Client: The target is the DNA-binding transcriptional regulator BolA from Moritella: MSLGNDIKQQLLASFDIQHLDVICDSHKHNVPPGTEIHFSVVIVTAEFEGKMLIARHRMVNTALVAQFEAGIHALSIHAYTPEQWAKKNDQDQKVPTSPDCLG

The starting nanobody, numbered sequentially along its chain, is: QVQLVETGGGLVQPGGSLRLSCTASGFTFTTGYMYWVRQAPGKGLEWLSEIDLEEGFASYADSVKGRFTISRDNAKNTLYLQMNSLQPDDTAVYFCAKIDSHTLHRGYLDEYWGQGTQVTVSS

In silico complex, binder last:
Amino acid sequence: MSLGNDIKQQLLASFDIQHLDVICDSHKHNVPPGTEIHFSVVIVTAEFEGKMLIARHRMVNTALVAQFEAGIHALSIHAYTPEQWAKKNDQDQKVPTSPDCLG
Amino acid sequence: QVQLVETGGGLVQPGGSLRLSCTASGFTFTTGYMYWVRQAPGKGLEWLSEIDLEEGFASYADSVKGRFTISRDNAKNTLYLQMNSLQPDDTAVYFCAKIDSHTLHRGYLDEYWGQGTQVTVSS
């Protein structure tokens, strides 16, 4: 199972998710492969309602402890409630589809 | 290098208004997110409001929703908290904080805090 798929499965197991994208961003950095593994996550759950962004980031970080130990160097987290996600899609362009990841 | 400075606190009568400012220096203002918290005497920190500096979403704690408004002026690198209908239980030291990006590096975020400004609501 690739690290990107492992991240996805772990988040699906940890949250009641309405929308989830896991994107490997490592190819967007001028670093050797394997020295820096970068992922971006778009995660949408009602479980974020009433929570600060830092609390949402902590919730995701806690869910992914094993994946950080397995090699995540940097993780960008775009954490939304379903209401925030709906407003973003009405006002802005959708994020790119997930690229292939090296795990 | 990163510094946050809160201003605008003071003494105000119940029902009054104040606007707090938080001026940031030494970094890119428009990345990450910022938030306001307060600490009342003998209590812990209470989160009040935040703004995602990249997306523009603002959120509020139920205790201040409808009374407080978070906003920003990107040209001045300044975050604001407009506080209306102030009551004695709003008395606290108010802090601004910044998380410099939405990215965890090995599980950590870069968090910066101001020194706080006192708000006192009393007759």

Consultant: The structures and binding effects here are model predictions, so experiments might show something different.

Client: Would the Gly107→Met/Leu109→Ile mutant outcompete the starting nanobody for BolA?

Consultant: No, it is predicted to lose. In the parent sequence's CDR3, the Gly107 backbone hydrogen-bonds to BolA's Asn61, and Leu109 rests against BolA's His57. The mutant cannot be placed reliably, so neither change can be singled out.

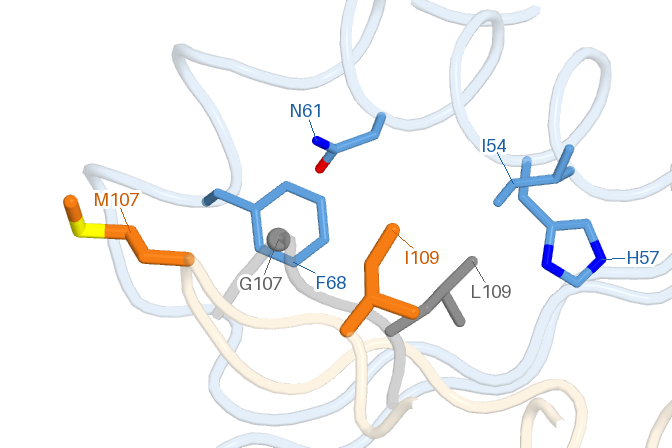
Gly107→Met/Leu109→Ile near BolA's Ile54, His57, Asn61 and Phe68, with old side chains gray, new ones orange and target residues blue. These views use one predicted model apiece and draw its polar contacts as dashes; the discussion ignores those that don't recur across predictions.

Client: Is binding preserved in the Asp52→Phe/Phe57→Asn mutant?

Consultant: No, predicted binding is reduced. In the parent's CDR2, Asp52 touches BolA's Leu53, while Phe57 lies against BolA's Tyr80, Gln84 and Lys88. No dependable arrangement emerges for the mutant, leaving the cause open.

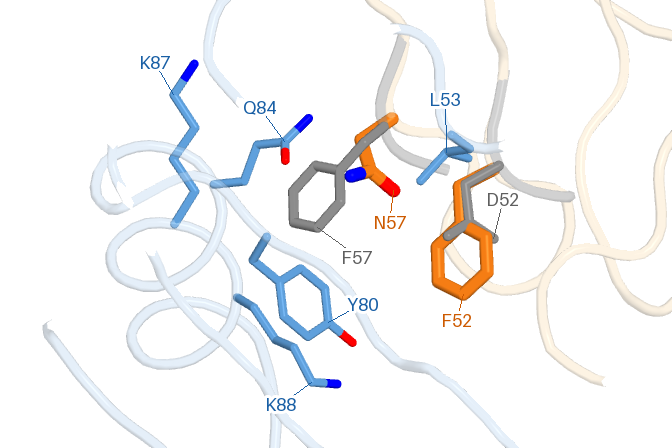
Asp52→Phe/Phe57→Asn overlaid on the parent's pose, near BolA's Leu53, Tyr80, Gln84 and Lys88.

Client: Is binding increased, decreased or unchanged by Ile99→Val/Asp100→Leu?

Consultant: Increased, in the prediction, so this becomes the parent sequence. In CDR3, the shorter Val99 only grazes BolA's Ile54, and the binder's Leu109 now packs there. Position 100 makes no lasting contact either way. The binder's Glu55 also no longer sits near BolA's Asp92, which may ease repulsion.

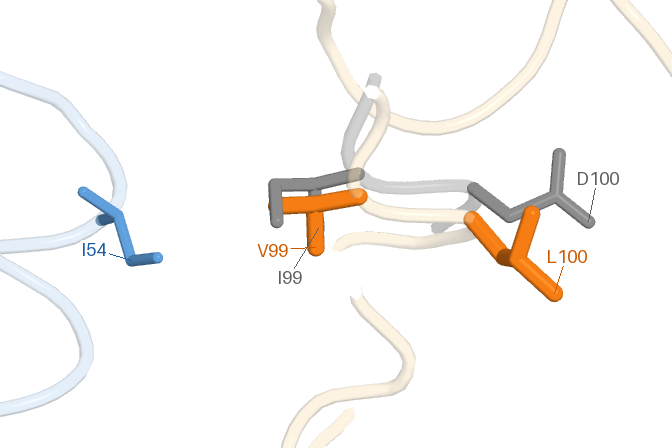
Ile99→Val/Asp100→Leu beside BolA's Ile54.

Client: Is His102→Phe/Arg106→Asn better, worse or the same as the parent sequence?

Consultant: Worse, as modelled. Both CDR3 positions keep their backbone hydrogen bonds, to BolA's Ile77 and His73 respectively, but Asn106 lacks arginine's additional bond and packing with that histidine. The binder's Tyr35 and Trp47 also leave BolA's Met52, and binder Tyr33 loses its bond to BolA's His57.

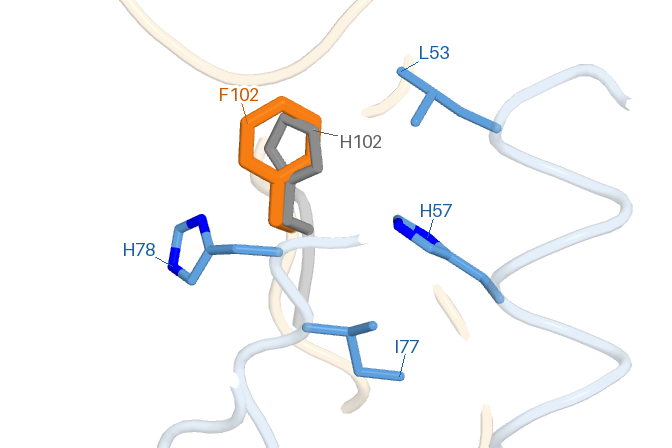
His102→Phe among BolA's Leu53, His57, Ile77 and His78.

Client: Does Val99→Lys/Gly107→Leu damage the interface?

Consultant: Yes, predicted binding suffers greatly, and the mutant's placement is uncertain. Lysine may bring a charge too near BolA's hydrophobic Ile54, or leucine may crowd the spot where glycine approaches BolA's Asn61.

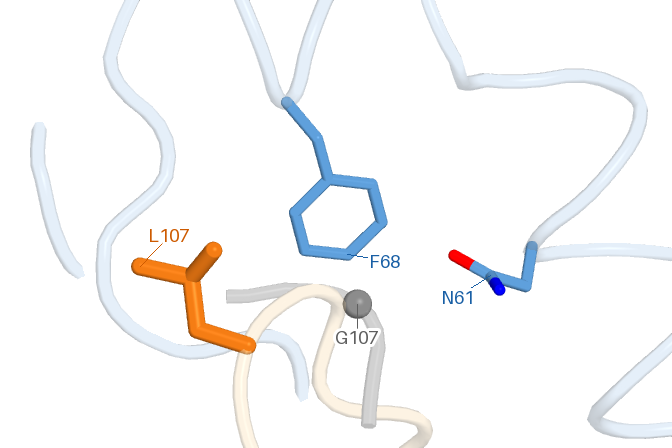
Gly107→Leu overlaid on the parent's pose, near BolA's Asn61 and Phe68.

Client: Would Glu50→Asn/Glu111→Ile outcompete the parent sequence?

Consultant: No, it is expected to lose heavily. The parent's Glu50, in CDR2, hydrogen-bonds to the backbone of BolA's Leu53, and Glu111, in CDR3, forms a salt bridge with BolA's Arg58. Removing both carboxylates plausibly costs two anchors, though the mutant gives no trustworthy structure to check.

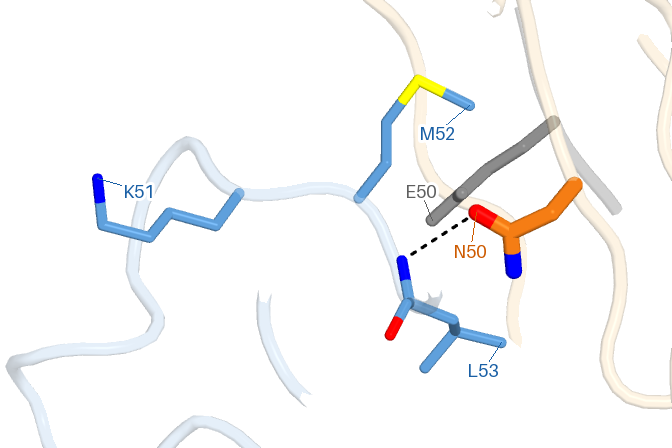
Glu50→Asn beside BolA's Lys51, Met52 and Leu53.

Client: Is binding preserved with Glu55→Ser/Leu109→Trp?

Consultant: No, it is predicted to fall. Glu55, in CDR2, hydrogen-bonds to BolA's Tyr80 and pairs with its Lys88; short, neutral serine does neither. Trp109 keeps BolA's Ile54 but trades its His57 for its Arg58. Either change could be responsible.

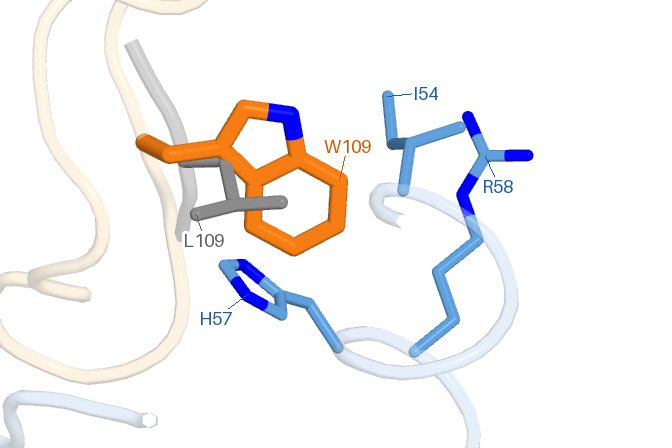
Leu109→Trp beside BolA's Ile54, His57 and Arg58.

Client: How would you classify the effect of Ala58→Ile/Tyr108→Arg on binding?

Consultant: Increased, as computed, and both changes are carried forward. Neither position 58 in CDR2 nor 108 in CDR3 touches BolA consistently, before or after, so the contacts do not explain the gain.

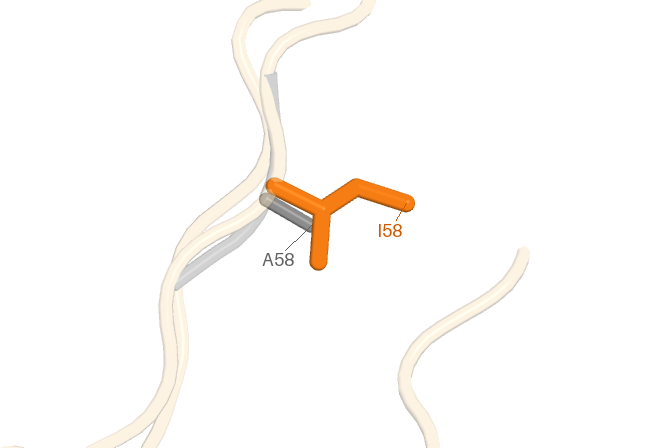
Ala58→Ile, with no target residue close enough to draw.

Client: Is Phe57→Ser/Thr103→Tyr better, worse or the same as this new parent?

Consultant: Far worse, by prediction. Thr103, in CDR3, fits against Ala74, Leu75 and Ser76 on a BolA strand and hydrogen-bonds to that serine. The much larger tyrosine loses the bond and the leucine contact. Meanwhile, Ser57 gives up phenylalanine's packing against BolA's Tyr80 and Gln84.

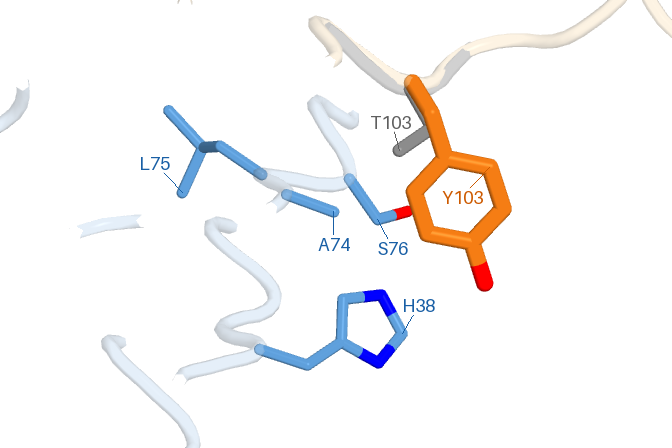
Thr103→Tyr near BolA's His38, Ala74, Leu75 and Ser76.

Client: Can you tell me whether Gly107→Leu/Leu109→Tyr damages the interface?

Consultant: Yes, modelled binding suffers badly. Leu107 touches BolA's Asn61 and Phe68 but loses glycine's backbone bond, while Tyr109 adds bonds to the backbone of BolA's His57 and Arg58. The added contacts may come at the price of a strained loop.

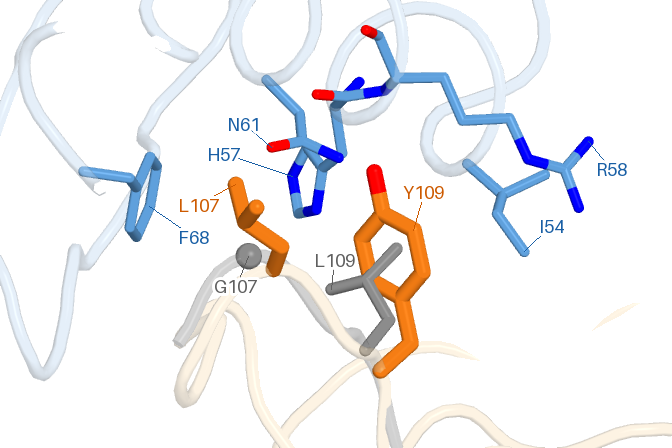
Gly107→Leu/Leu109→Tyr near BolA's Ile54, His57, Arg58, Asn61 and Phe68.

Client: Would Leu109→Ile alone outcompete the parent sequence?

Consultant: Yes, it is predicted to, and it becomes the parent. Isoleucine keeps BolA's Ile54 and His57 and adds its Arg58, so branching nearer the backbone seems to suit this helix. The binder's Leu104 also gains BolA's His57, and binder Arg106 packs against BolA's His73. This points to Met107 as the likely trouble in the first mutant.

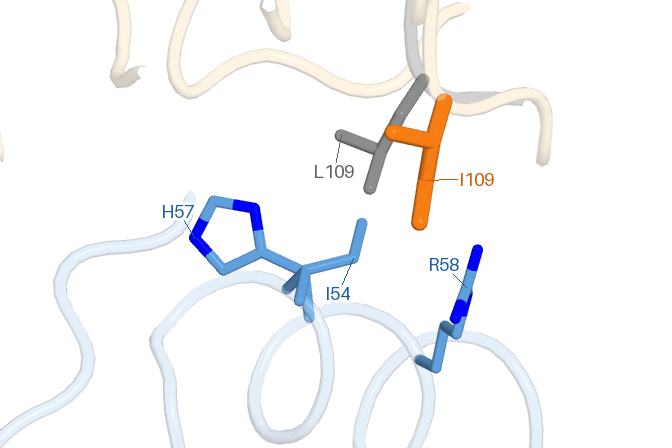
Leu109→Ile beside BolA's Ile54, His57 and Arg58.

Client: Is binding preserved in Thr103→Asn/Gly107→Leu?

Consultant: No, it drops sharply in the prediction. Asn103 still bonds to BolA's Ser76 but loses threonine's packing along the strand. Leu107 keeps the backbone bond to BolA's Asn61 this time, so retaining those hydrogen bonds appears insufficient when the shapes change.

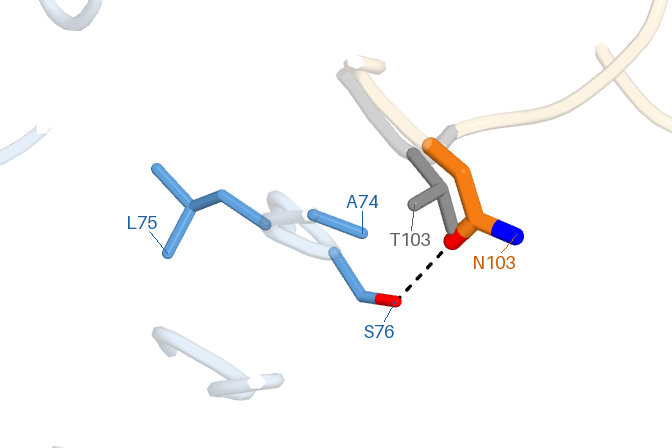
Thr103→Asn beside BolA's Ala74, Leu75 and Ser76.

Client: Classify Glu55→Asp/Thr103→Ile: is binding increased, decreased or unchanged?

Consultant: Decreased, as modelled. Aspartate keeps the charge but, one carbon shorter, only brushes BolA's Tyr80 and Lys88. Isoleucine branches like threonine yet has no hydroxyl for BolA's Ser76, and it also loses the target's Leu75.

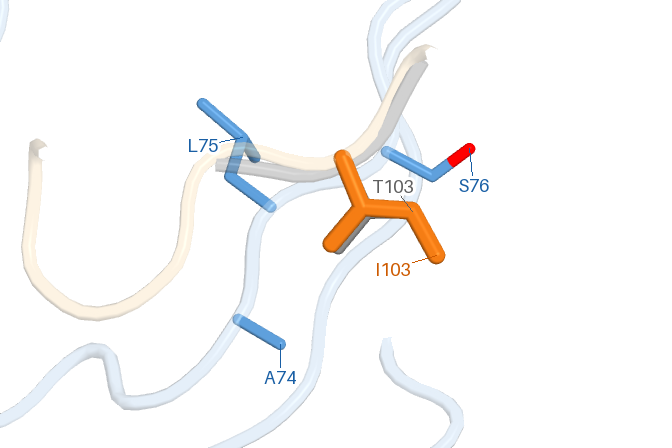
Thr103→Ile beside BolA's Ala74, Leu75 and Ser76.

Client: Is Tyr33→Leu/Leu104→Ile better, worse or the same as the parent sequence?

Consultant: Much worse, as computed. Tyr33, in CDR1, lies against BolA's Leu53, Ile54 and His57 and hydrogen-bonds to the histidine; leucine reaches only the first two. Ile104, in CDR3, loses that same histidine while keeping its other contacts, so both changes may loosen the hold on the helix.

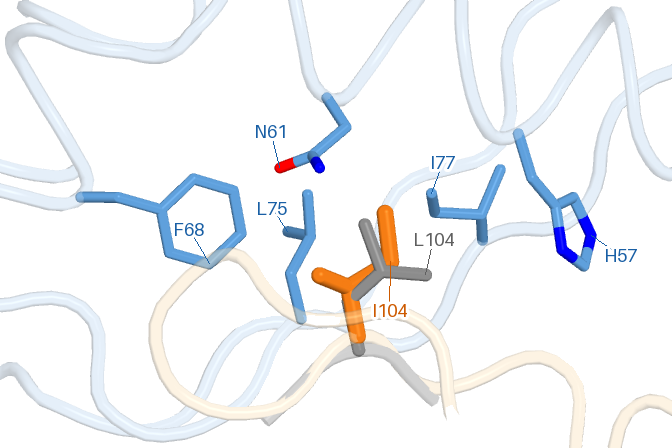
Leu104→Ile among BolA's His57, Asn61, Phe68, Leu75 and Ile77.

Client: Does Leu104→Val/Ile109→Leu damage the interface?

Consultant: Yes, binding is expected to suffer severely. Leu109 undoes the earlier gain and lets go of BolA's Arg58. Val104 keeps its backbone bond to BolA's Leu75 but no longer reaches the target's His57 and Asn61, probably adding to the loss.

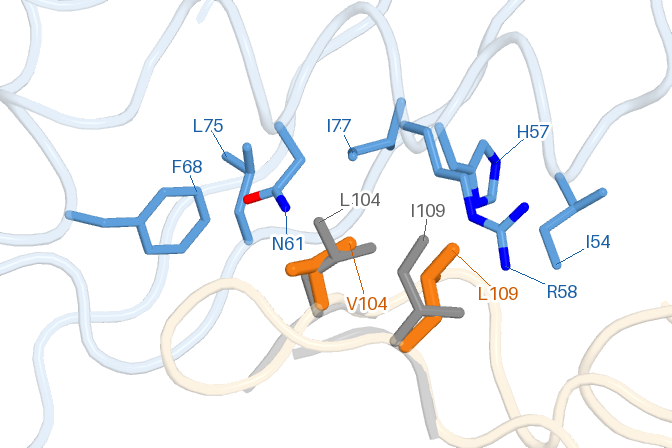
Leu104→Val/Ile109→Leu near BolA's Ile54, His57, Arg58, Asn61, Phe68 and Ile77.

Client: Would Glu50→Ser/Glu55→Asp outcompete the parent sequence?

Consultant: No, the prediction has it losing. Ser50 still touches BolA's Met52 but lacks glutamate's bonds to the backbone of BolA's Leu53 and Ile54. Asp55 has no stable contact left. Both side chains seem too short.

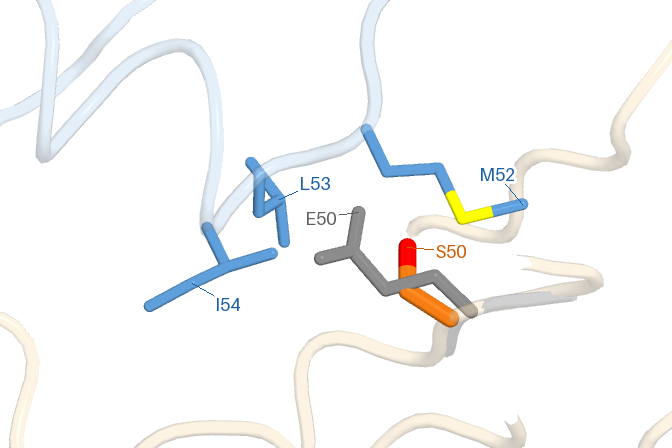
Glu50→Ser beside BolA's Met52, Leu53 and Ile54.

Client: Is binding preserved with Glu50→Val alone?

Consultant: No, predicted binding is greatly reduced. Valine touches BolA's Met52, but its side chain cannot hydrogen-bond. Glutamate probably caps the exposed backbone amides of BolA's Leu53 and Ile54 at the start of their helix, a job suited to a long, negatively charged side chain.

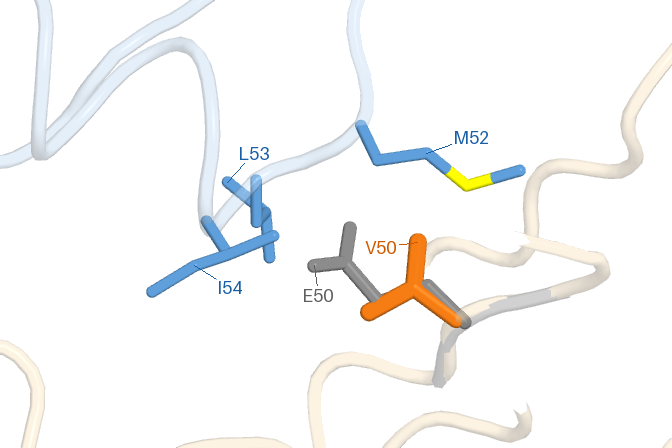
Glu50→Val beside BolA's Met52, Leu53 and Ile54.

Client: How would you classify the effect of Leu53→Phe/Phe57→Ser in the binder's CDR2?

Consultant: Predicted binding is increased, and both changes stay. The contacts do not explain why: binder position 53 makes no persistent contact either way, Ser57 leaves BolA's Tyr80 and Gln84, and binder Glu55 loses its salt bridge. Since Ser57 is tolerated here, Tyr103 looks the likelier culprit in their earlier pairing.

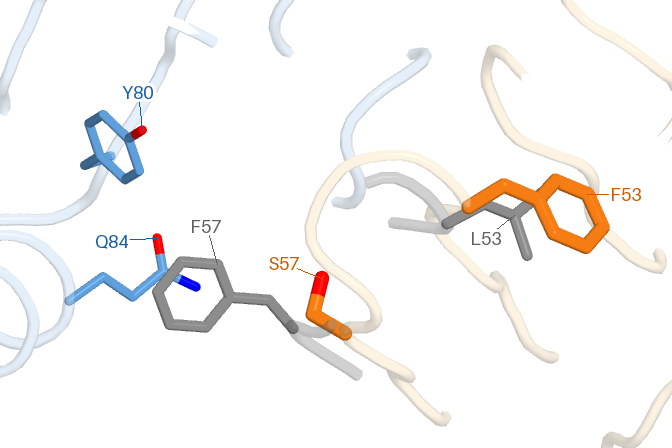
Leu53→Phe/Phe57→Ser near BolA's Tyr80 and Gln84.

Client: Which design ranks best overall?

Consultant: That last mutant, which is predicted to bind far better than the start, with a confidently modelled interface. It carries Leu53→Phe/Phe57→Ser/Ala58→Ile/Ile99→Val/Asp100→Leu/Tyr108→Arg/Leu109→Ile, and its sequence is: QVQLVETGGGLVQPGGSLRLSCTASGFTFTTGYMYWVRQAPGKGLEWLSEIDFEEGSISYADSVKGRFTISRDNAKNTLYLQMNSLQPDDTAVYFCAKVLSHTLHRGRIDEYWGQGTQVTVSS

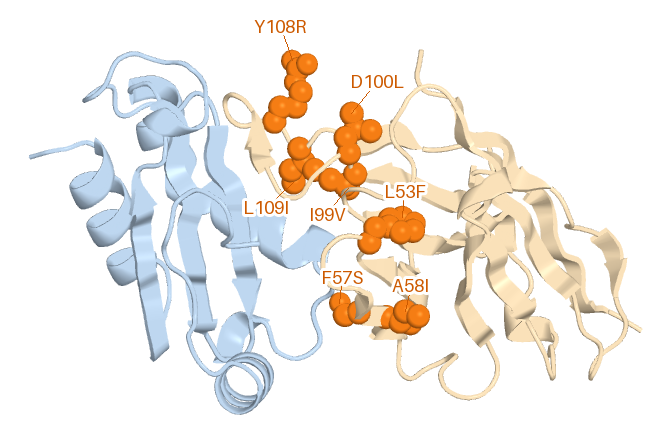
The whole final complex, with BolA pale blue, the nanobody pale orange and side chains that differ from the start as orange spheres.

Client: What does this target want from a binder?

Consultant: The predictions favor a CDR3 whose backbone at 102, 104 and 106 pairs with BolA's Ile77, Leu75 and His73. Along that stretch they prefer threonine at 103, for compact packing plus a hydroxyl, and leucine at 104, for its reach from strand to helix.

Against BolA's helix, they favor the binder's Glu50 bonding to the backbone, Tyr33 supplying a ring and a hydrogen bond, a small Gly107, a branched hydrophobic Ile109, and Glu111 pairing with the target's Arg58. Binder Glu55 has the length to reach BolA's Tyr80.

They disfavor bulk at 107, shorter side chains at 50, 55 and 104, and replacing Thr103. Only positions 50 and 109 are varied alone, so the other preferences are inferences from paired changes.